Client: What is the target, and where does the antibody sit on it? The target sequence is: MTQETIENETDEFCRENMGDMVHRLKIRWALQEVLNQAQINGHLVCGVHDAANELAVDLDTIGLCVLVENPRADAGIQVHCRLIEAYCWECAIPVIKVNNSCKLSEMTKHHMMLREPLHCVLVKNLSSDVESVSTLLQFARHSPAPLLKIT
The starting Fv, VH then VL, is: VH: EVQLQQSGPGLVKPSQTLSLTCAISGDSISRAKYAWNWIRQSPSRGLEWLGRTYHRSGWKNDYAVSVKSRITINPDTSKNQFSLQLNSVTPEDTAVYYCARQPIWGYNAALGNDFDVWGQGTMVTVSS VL: QAVVTQPASVSGSPGQSITISCTGTSSGISRYNFVSWYQQHPGKAPKLIIYENSYRPSGISYRFSGSKSGNTASLTISGLQAEDEANYYCSSGGRTISFGGGTKVTVL

Folding the sequences together gives this model.
Amino acid sequence: MTQETIENETDEFCRENMGDMVHRLKIRWALQEVLNQAQINGHLVCGVHDAANELAVDLDTIGLCVLVENPRADAGIQVHCRLIEAYCWECAIPVIKVNNSCKLSEMTKHHMMLREPLHCVLVKNLSSDVESVSTLLQFARHSPAPLLKIT
Amino acid sequence: EVQLQQSGPGLVKPSQTLSLTCAISGDSISRAKYAWNWIRQSPSRGLEWLGRTYHRSGWKNDYAVSVKSRITINPDTSKNQFSLQLNSVTPEDTAVYYCARQPIWGYNAALGNDFDVWGQGTMVTVSS
Amino acid sequence: QAVVTQPASVSGSPGQSITISCTGTSSGISRYNFVSWYQQHPGKAPKLIIYENSYRPSGISYRFSGSKSGNTASLTISGLQAEDEANYYCSSGGRTISFGGGTKVTVL
């Protein structure tokens, strides 16, 4: 491999990584905005138990599900989250996975209410006329495993 | 592979009811992930969305304002089909009618306008 | 009920790039609504070529690209070929859907 070829591959790799990072930051900002507005308006359903119940009784108002993907989490939590994800998939509810339950609790202000980390949040009553909502829905639809790192 | 096959008469007299059927193969009409639409096309009006039916927490319909008083779209889950009925037709209803599948994404089916599978089209003429 | 406007025709030579605009004229394209694009050859059903402003369905050539800025969506066809000669329609809205009037693309 020539010096020029090595240098060009390095530049392209760096350029692609920076572009992906900027895109992910945009999605993270959109998520923060949506969660903040939903918290203010009383449109959050927090916790795996309450989320499962709300999916069963008020499905039509649920527009987004945020799940924590943590392979080191309790096995019971992981099973519940997988069941919620499967149900959302069958019902055409977008799912975004995040990697940090403590940060998710902070973003929803749920941290102030519970000692336990938050693993599932449903967002109700979304509007398609809000740019941050459209951004999140597009991300969830087009990412094969829509994991958003929020450190 | 999903396919949509249309059927119905191509000639309808004024004041009568236009009735068309769209048969679905390769997917189930009851899946929450899809909405089933009727769209028509004429030289004077171009492409015109008429309405859709879909299943989520029960059967739902959305109809275009321009035809809302005259249109009915019904699913038939046993036959895996959906129908269009348009009452009190006039020559202005002359068009090629298409059925089309729409992926649903979000808590309301109303988030999208992407029709990814179309029927073959049925020319319907409204004339005496 | 949204009203959207397209040019009636656009022409180009083989190998050139052309762009078709789709502009909201009232409550048409908002910055938050998704836009789709369709190609229609004579006697055929419309074919989805772009959805959600800029995504291509499987099987659609990379020569087709879409973008949206403010109240205007654009379809660009690069490397124009004879088979691109067709009518092109944009769509906007969600709960109620509007189509543009169509743009005839002519390959010179």
């Amino acid at each position: 491999m020539t010096q020029e070829t090595i240098e060009n591959e390095t530049d392209e790799f760096c350029r692609e990584n920076m572009g992906d990072m900027v895109h992910r930051l945009k999605i993270r900002w959109a998520l923060q905005e949506v969660l903040n507005q939903a918290q203010i308006n009383g449109h959050l359903v927090c916790g795996v138990h309450d989320a499962a119940n709300e999916l069963a009784v008020d499905l039509d108002t649920i527009g987004l599900c945020v799940l924590v993907e943590n392979p080191r989490a309790d096995a019971g939590i992981q099973v519940h989250c997988r069941l919620i994800e499967a149900y959302c998939w069958e019902c055409a509810i977008p799912v975004i996975k995040v990697n940090n339950s403590c940060k998710l609790s902070e973003m929803t202000k749920h941290h102030m209410m519970l000692r336990e980390p938050l693993h599932c949040v449903l967002v109700k009553n979304l509007s398609s006329d809000v740019e941050s909502v459209s951004t999140l829905l597009q991300f969830a639809r087009h990412s094969p495993a829509p994991l958003l790192k929020i450190t | 592979e999903v396919q949509l096959q249309q059927s119905g008469p191509g000639l309808v007299k004024p004041s009568q009811t236009l009735s068309l059927t769209c048969a679905i193969s390769g997917d189930s009409i009851s899946r929450a992930k899809y909405a089933w639409n009727w769209i028509r096309q004429s030289p004077s009006r171009g492409l015109e969305w008429l309405g859709r039916t879909y299943h989520r927490s029960g059967w739902k319909n959305d109809y275009a304002v321009s035809v809302k008083s005259r249109i009915t779209i019904n699913p038939d889950t046993s036959k895996n089909q959906f129908s269009l009925q348009l009452n009190s037709v006039t020559p202005e209803d002359t068009a090629v009618y298409y059925c089309a599948r729409q992926p649903i994404w979000g808590y309301n089916a109303a988030l999208g306008n992407d029709f990814d599978v179309w029927g073959q089209g049925t020319m319907v003429t409204v004339s005496s | 009920q949204a009203v959207v406007t397209q040019p009636a025709s656009v022409s180009g030579s083989p190998g050139q790039s052309i762009t078709i605009s789709c502009t909201g004229t009232s409550s048409g394209i908002s910055r938050y609504n998704f836009v789709s694009w369709y190609q229609q050859h004579p006697g055929k059903a419309p074919k989805l070529i772009i959805y959600e402003n800029s995504y291509r369905p499987s099987g659609i050539s990379y020569r087709f690209s879409g973008s949206k800025s403010g109240n205007t969506a654009s379809l660009t066809i690069s490397g124009l070929q004879a088979e691109d000669e067709a009518n092109y329609y944009c769509s906007s809205g969600g709960r109620t859907i509007s189509f543009g009037g169509g743009t005839k693309v002519t390959v010179l």

Consultant: The target is a ribosomal protein eL8/eL30/eS12/Gadd45 domain-containing protein from Scleractinia, the stony corals; the sequence may be one domain of it. Structures and effects alike come from computed interface models, not from experiments, so whether any design really binds is unknown.

Numbering runs sequentially along each chain. Binder residues always carry VH or VL here; residues without a chain label are the target's.

In the starting model, VH covers Trp89 to Pro94 and reaches Asp60, Leu126 and Leu137. VL lies along the helix carrying Ser134, Gln138, Arg141 and His142. The site thus mixes greasy surface with charge: Asp60 is negative, Arg141 positive.

Client: The first design is VH Gly106Ala + VL Tyr55Leu, in CDR-H3 and CDR-L2. How does it fare?

Consultant: It is strongly disfavored by the calculation, so the parent sequence stays as it was. In the parent, VH Gly106 shares a backbone-to-backbone hydrogen bond with Ala92, and VL Tyr55 rests on Gln138 and His142. The variant has no reliable modelled placement, so its contacts can't explain the result or separate the two changes.

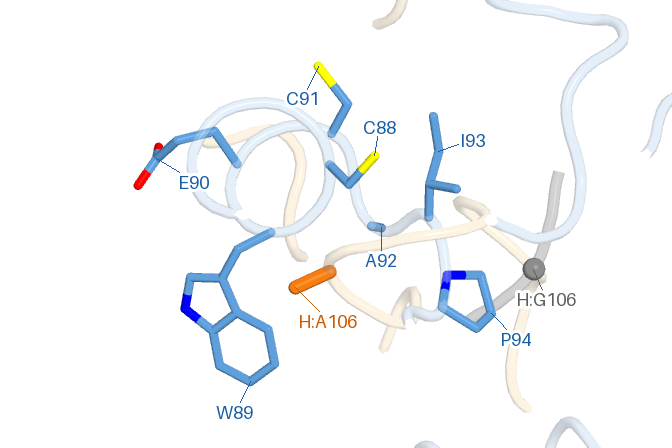
VH Gly106Ala laid onto the earlier pose, old side chain gray, new one orange, and target residues Cys88 to Pro94 blue. These views use one predicted model apiece and draw its polar contacts as dashes; the text goes by what most predictions agree on, which may be fewer bonds.

Client: What about VL Tyr32Ser + VL Tyr55Glu, in CDR-L1 and CDR-L2?

Consultant: This pair is predicted to be highly deleterious, and the parent sequence is unchanged. VL Tyr32 only grazes Ser128, Asp129 and Ser134, while VL Tyr55 lies against Gln138 and His142. Both changes remove an aromatic ring, which may matter, but again the model offers no dependable pose to check.

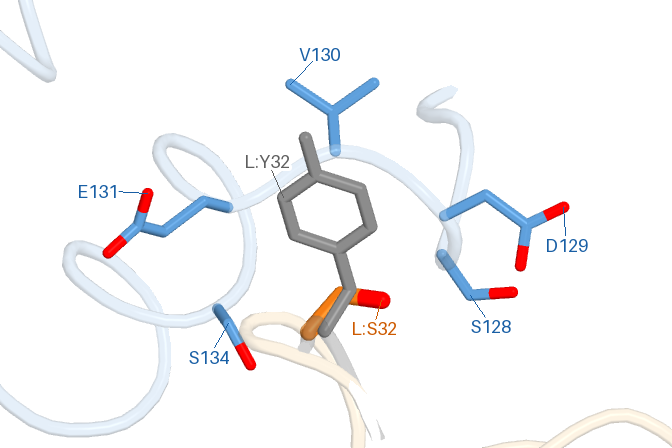
VL Tyr32Ser near Ser128, Asp129, Val130, Glu131 and Ser134.

Client: Next, VH Ala32Leu + VH Trp105Thr, in CDR-H1 and CDR-H3?

Consultant: The calculation strongly disfavors it; the parent sequence stands. VH Leu32 still touches Cys91, as VH Ala32 did. VH Trp105, however, covers Pro94, Leu137, Ala140 and Arg141 and hydrogen-bonds to the backbone of Leu137, whereas VH Thr105 merely brushes Ala92 and Arg141. The pose also shifts, costing contacts from VH Lys33, VL Phe34 and VL Tyr51. Probably threonine is too small to cover tryptophan's surface, though the changes came together.

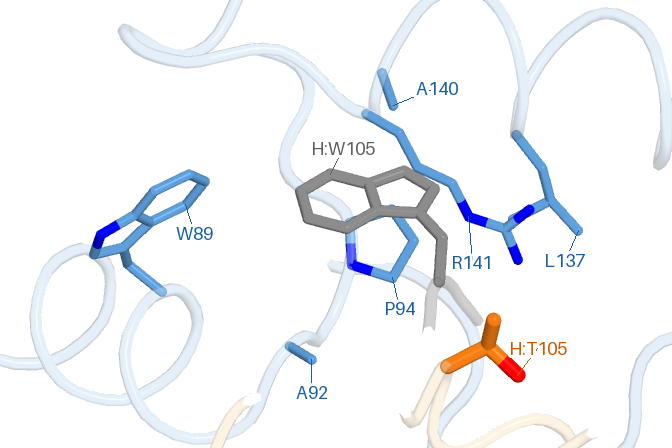
VH Trp105Thr near Trp89, Ala92, Pro94, Leu137, Ala140 and Arg141.

Client: And VH Ala32Met + VL Arg31Lys, in CDR-H1 and CDR-L1?

Consultant: Predicted to be beneficial, so both changes are carried into the parent sequence. VH Met32 rests on Cys91, just as alanine did. VL Arg31 had no lasting contact, and VL Lys31 makes only a light one with Ser128 and Asp129. Methionine's larger nonpolar side chain may help, but these contacts hardly explain the gain.

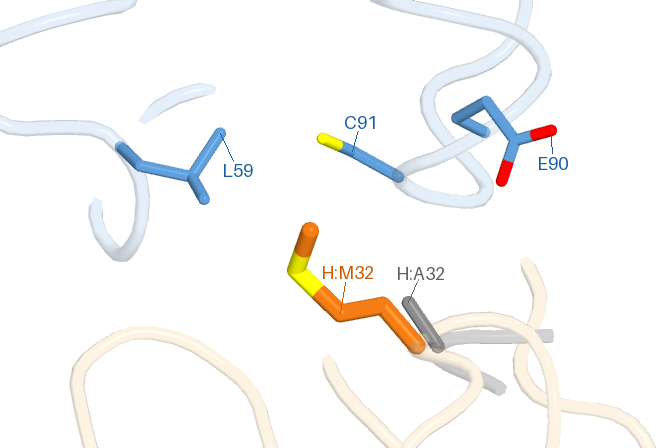
VH Ala32Met near Leu59, Glu90 and Cys91.

Client: Now VH Asp114Tyr + VL Glu52Tyr, in CDR-H3 and CDR-L2?

Consultant: This design is strongly disfavored, and neither change is kept. In the parent, both acids form salt bridges with Arg141; VL Glu52 also bonds to His142 and, through its backbone, to Gln138. No trustworthy pose exists for the variant. A likely reason is that tyrosine carries no negative charge to pair with Arg141.

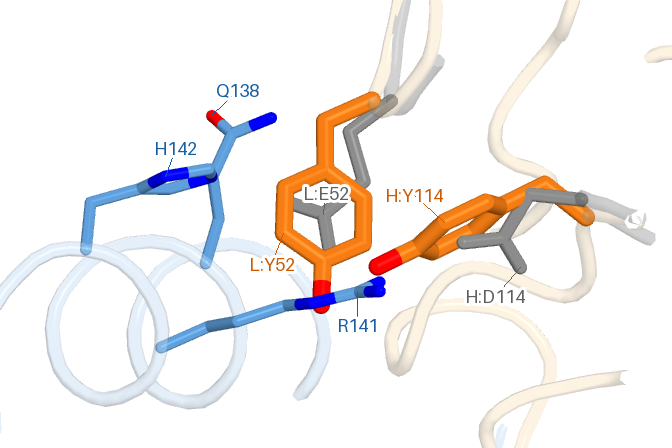
VL Glu52Tyr and VH Asp114Tyr laid onto the earlier pose, with Gln138, Arg141 and His142.

Client: How about VH Trp105Tyr + VH Asp114Arg, both in CDR-H3?

Consultant: A highly deleterious effect is predicted, leaving the parent sequence as it is. VH Tyr105 keeps Pro94 and Arg141 but loses Leu137, its backbone hydrogen bond and Ala140. VH Arg114 replaces a salt bridge with a positive charge close to Arg141. That repulsion plausibly hurts, though the tryptophan's loss can't be separated from it.

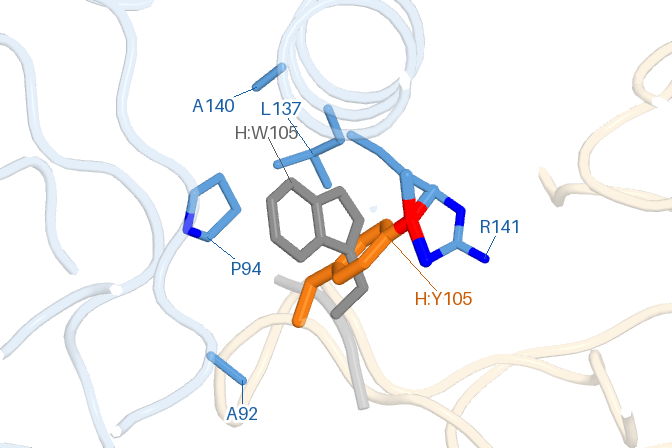
VH Trp105Tyr near Ala92, Pro94, Leu137, Ala140 and Arg141.

Client: Then VH Lys33Arg + VH Gly112Leu, in CDR-H1 and CDR-H3?

Consultant: The calculation favors this one, and the parent sequence now has both changes. VH Lys33 lay against Trp89, Glu90 and Ala92. VH Arg33 keeps Trp89 and Ala92 and adds a hydrogen bond to the backbone of Trp89. VH Gly112 had no stable contact; VH Leu112 lightly touches Arg141. The added hydrogen bond may contribute, but the pair can't be split.

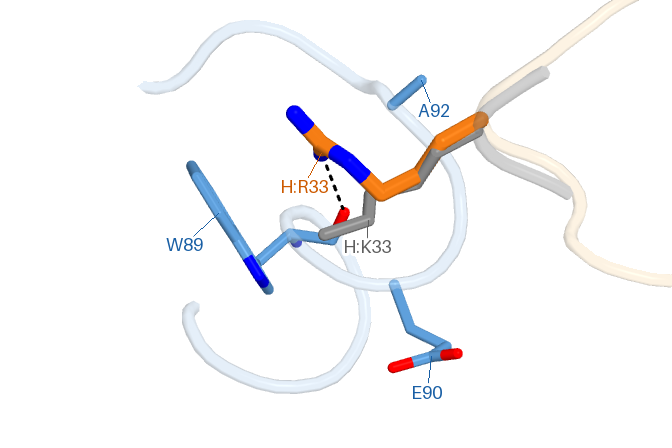
VH Lys33Arg near Trp89, Glu90 and Ala92.

Client: What does VH Arg56His + VL Phe34Leu do, in CDR-H2 and CDR-L1?

Consultant: It is predicted to be neutral, so the parent sequence is retained. VH Arg56 has a salt bridge with Asp60 and a hydrogen bond to the backbone of Cys91; VH His56 hydrogen-bonds to both and also meets Leu59. VL Leu34 only skims Gln138, where phenylalanine rested firmly. VH Met32 and VH Ser57 gain Leu59, while VH Ser57, VL Tyr32 and VL Tyr55 each lose a contact. Gains and losses may roughly cancel.

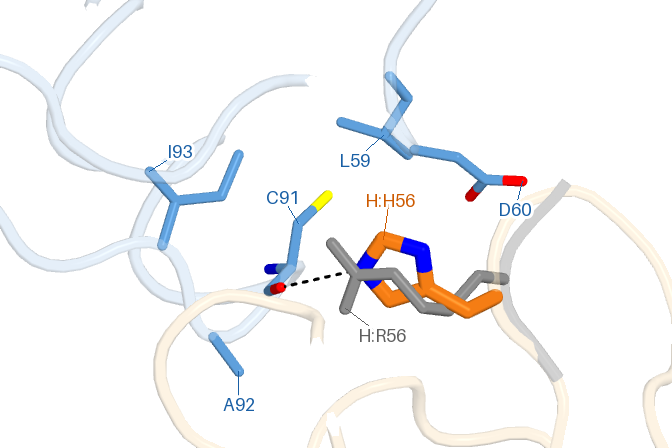
VH Arg56His near Leu59, Asp60, Cys91, Ala92 and Ile93.

Client: And VH Trp105Ser + VL Lys31Arg, in CDR-H3 and CDR-L1?

Consultant: Disfavored by the calculation; the parent sequence keeps its tryptophan and lysine. VH Trp105 spans Ala92 to Pro94, Leu137, Ala140 and Arg141, but VH Ser105 makes only slight contact with Ala92, Pro94 and Leu137. VL Arg31 gains a salt bridge with Glu131, yet the design still ranks lower. Serine's small size is the likelier problem.

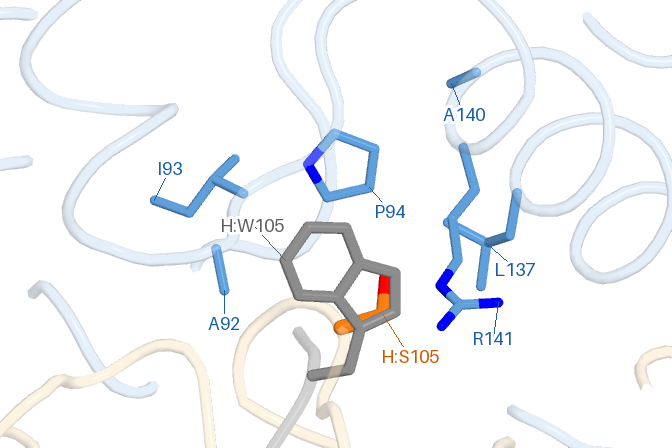
VH Trp105Ser near Ala92, Ile93, Pro94, Leu137, Ala140 and Arg141.

Client: Next is VH Ile104Val + VH Tyr107Gly, both in CDR-H3?

Consultant: The prediction is beneficial, and both changes enter the parent sequence. VH Val104 rests on Ala92 as isoleucine did. VH Tyr107 gives up Leu126, but VH Gly107 forms a backbone-to-backbone hydrogen bond with Ala92. VH Leu111 now reaches Leu126 and VH Met32 reaches Leu59, though VH Arg56 loses its salt bridge with Asp60. Perhaps removing the bulky tyrosine makes room for VH Leu111.

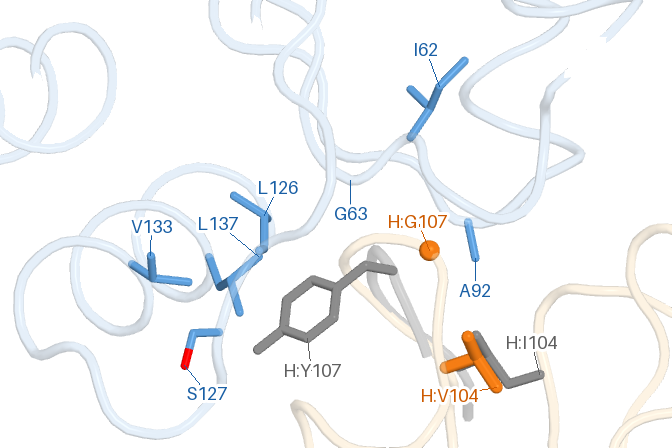
VH Tyr107Gly and VH Ile104Val near Ile62, Gly63, Ala92, Leu126, Ser127, Val133 and Leu137.

Client: What if position 107 changes again, in VH Gly107Tyr + VH Leu112Gln?

Consultant: That is predicted to be deleterious, so glycine and leucine remain. VH Tyr107 touches Thr61, Ile62, Asn125 and Leu126 and hydrogen-bonds to the backbone of Leu126, but the backbone bond with Ala92 goes. VH Gln112 swaps leucine's contact with Arg141 for a hydrogen bond. VH Leu111 loses Leu126, again consistent with tyrosine crowding it out. More contacts at one position don't guarantee a better design.

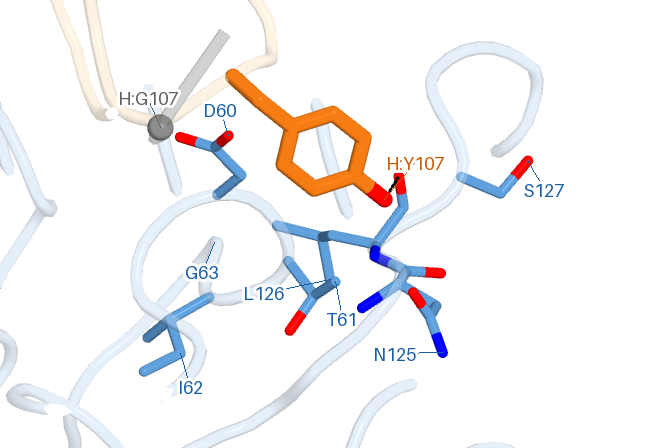
VH Gly107Tyr near Asp60, Thr61, Ile62, Gly63, Asn125, Leu126 and Ser127.

Client: And VH Ala110Asp + VH Asp114Asn, also in CDR-H3?

Consultant: The calculation disfavors the pair, and the parent sequence holds. VH Asp110 grazes Ser128 much as alanine did. VH Asn114, being uncharged, can't keep the salt bridge with Arg141 and has no lasting contact, which probably hurts. Elsewhere, VH Trp105 loses its hydrogen bond to the backbone of Leu137, VH Met32 loses Leu59 and VH Val104 loses Ala92, despite small gains by VH Arg33 and VH Gly107.

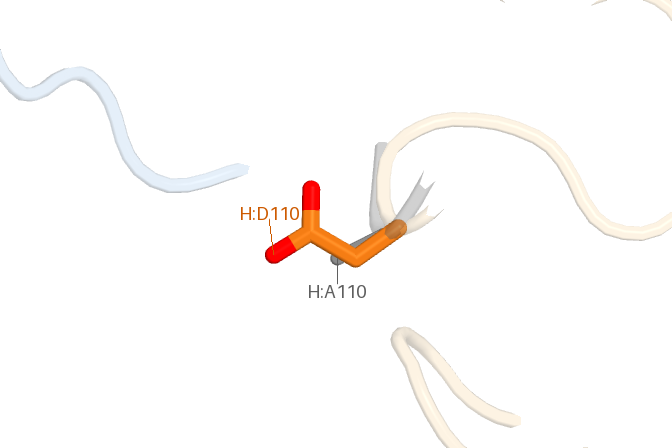
VH Ala110Asp, with no target residue close enough to be drawn.

Client: How does VH Pro103Phe + VL Tyr51Lys do, in CDR-H3 and the VL framework?

Consultant: Strongly disfavored, with nothing carried forward. VH Phe103 lies against Arg141, which proline scarcely met. VL Tyr51 rests on Arg141 and His142; VL Lys51 instead pairs with Glu9 but sits near Arg141, with the same charge. That repulsion is a plausible cost, although the phenylalanine changed too.

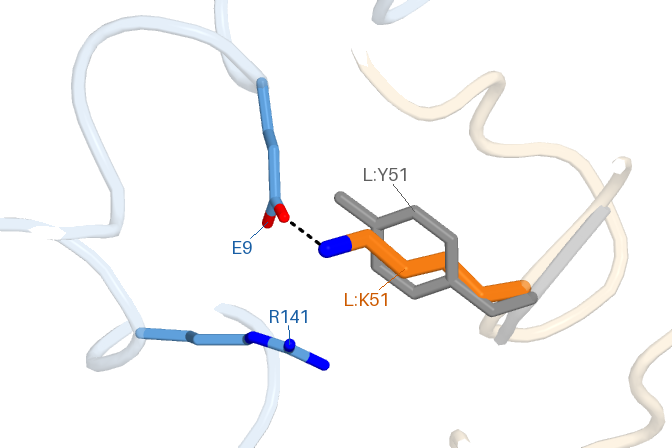
VL Tyr51Lys, the old binder laid onto the new pose, with Glu9 and Arg141.

Client: Then VH Leu111Trp + VL Tyr51His, in the same two regions?

Consultant: Essentially no change is predicted, and the parent sequence stays. VH Trp111 keeps leucine's contacts with Leu126, Ser128 and Leu137 and adds Val133. VL His51 just touches Arg141 and loses His142. The larger VH ring system may offset the weaker VL contact.

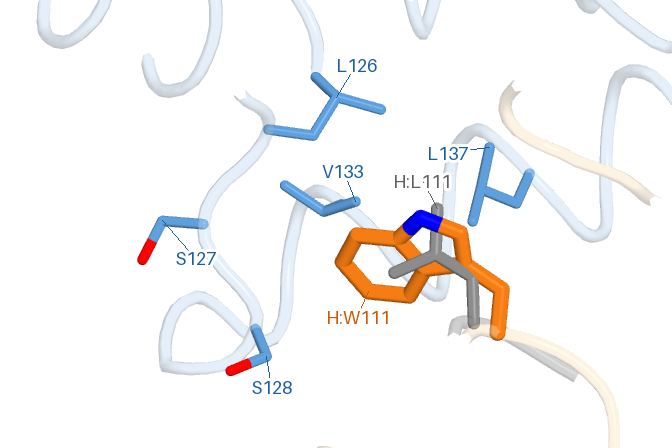
VH Leu111Trp near Leu126, Ser127, Ser128, Val133 and Leu137.

Client: And VH Ser57Val + VL Tyr51Trp, in CDR-H2 and the VL framework?

Consultant: Predicted to be deleterious, so neither change is adopted. VH Ser57 hydrogen-bonds to Asp60 through both backbone and side chain; VH Val57 only rests on Leu59 and Asp60. VL Trp51 keeps Arg141 and His142. VH Arg56 and VH Asn108 gain polar contacts, but VH Leu111 loses Leu126 and Ser128. Valine's nonpolar side chain can't replace serine's hydrogen bond, a likely part of the cost.

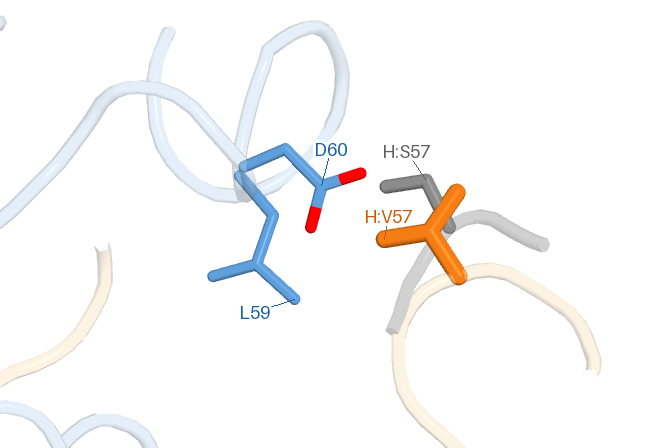
VH Ser57Val near Leu59 and Asp60.

Client: Which design ends up best overall?

Consultant: The one reached with VH Ile104Val + VH Tyr107Gly, which also carries VH Ala32Met, VL Arg31Lys, VH Lys33Arg and VH Gly112Leu. It is predicted to be far better than the start. Its sequence is: VH: EVQLQQSGPGLVKPSQTLSLTCAISGDSISRMRYAWNWIRQSPSRGLEWLGRTYHRSGWKNDYAVSVKSRITINPDTSKNQFSLQLNSVTPEDTAVYYCARQPVWGGNAALLNDFDVWGQGTMVTVSS VL: QAVVTQPASVSGSPGQSITISCTGTSSGISKYNFVSWYQQHPGKAPKLIIYENSYRPSGISYRFSGSKSGNTASLTISGLQAEDEANYYCSSGGRTISFGGGTKVTVL

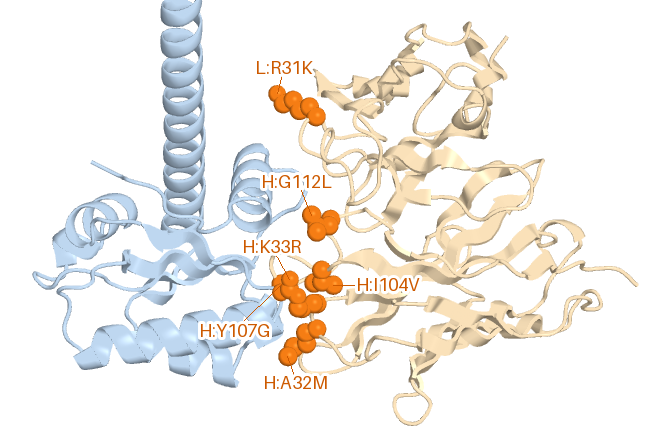
The whole final complex, target pale blue and binder pale orange, with side chains that differ from the start as orange spheres.

Client: So what does this target want from a binder?

Consultant: The predictions favor a large aromatic at VH 105, over Ala92, Pro94, Leu137 and Ala140: tryptophan outranks threonine, tyrosine and serine, though a partner always changed too. Arg141 calls for negative charge, from VH Asp114 and VL Glu52. Every replacement tried there ranks lower, again in pairs, and added positive charge nearby looks risky.

Asp60 suits the polar or positive side chains of VH Ser57 and VH Lys60; VH 56 seems to tolerate histidine. Near Trp89 and Cys91, VH Arg33 and VH Met32 belong to favored pairs. At VH 107, glycine beats tyrosine in both directions, so bulk there is best avoided, while VH Leu111 supplies nonpolar contact beside it.

On the VL side, aromatics at 32, 51 and 55 fit the helix and its neighboring loop, but the evidence is softer: histidine at 51 and leucine at 34 appear only in neutral pairs. Testing these changes singly would show which ones matter.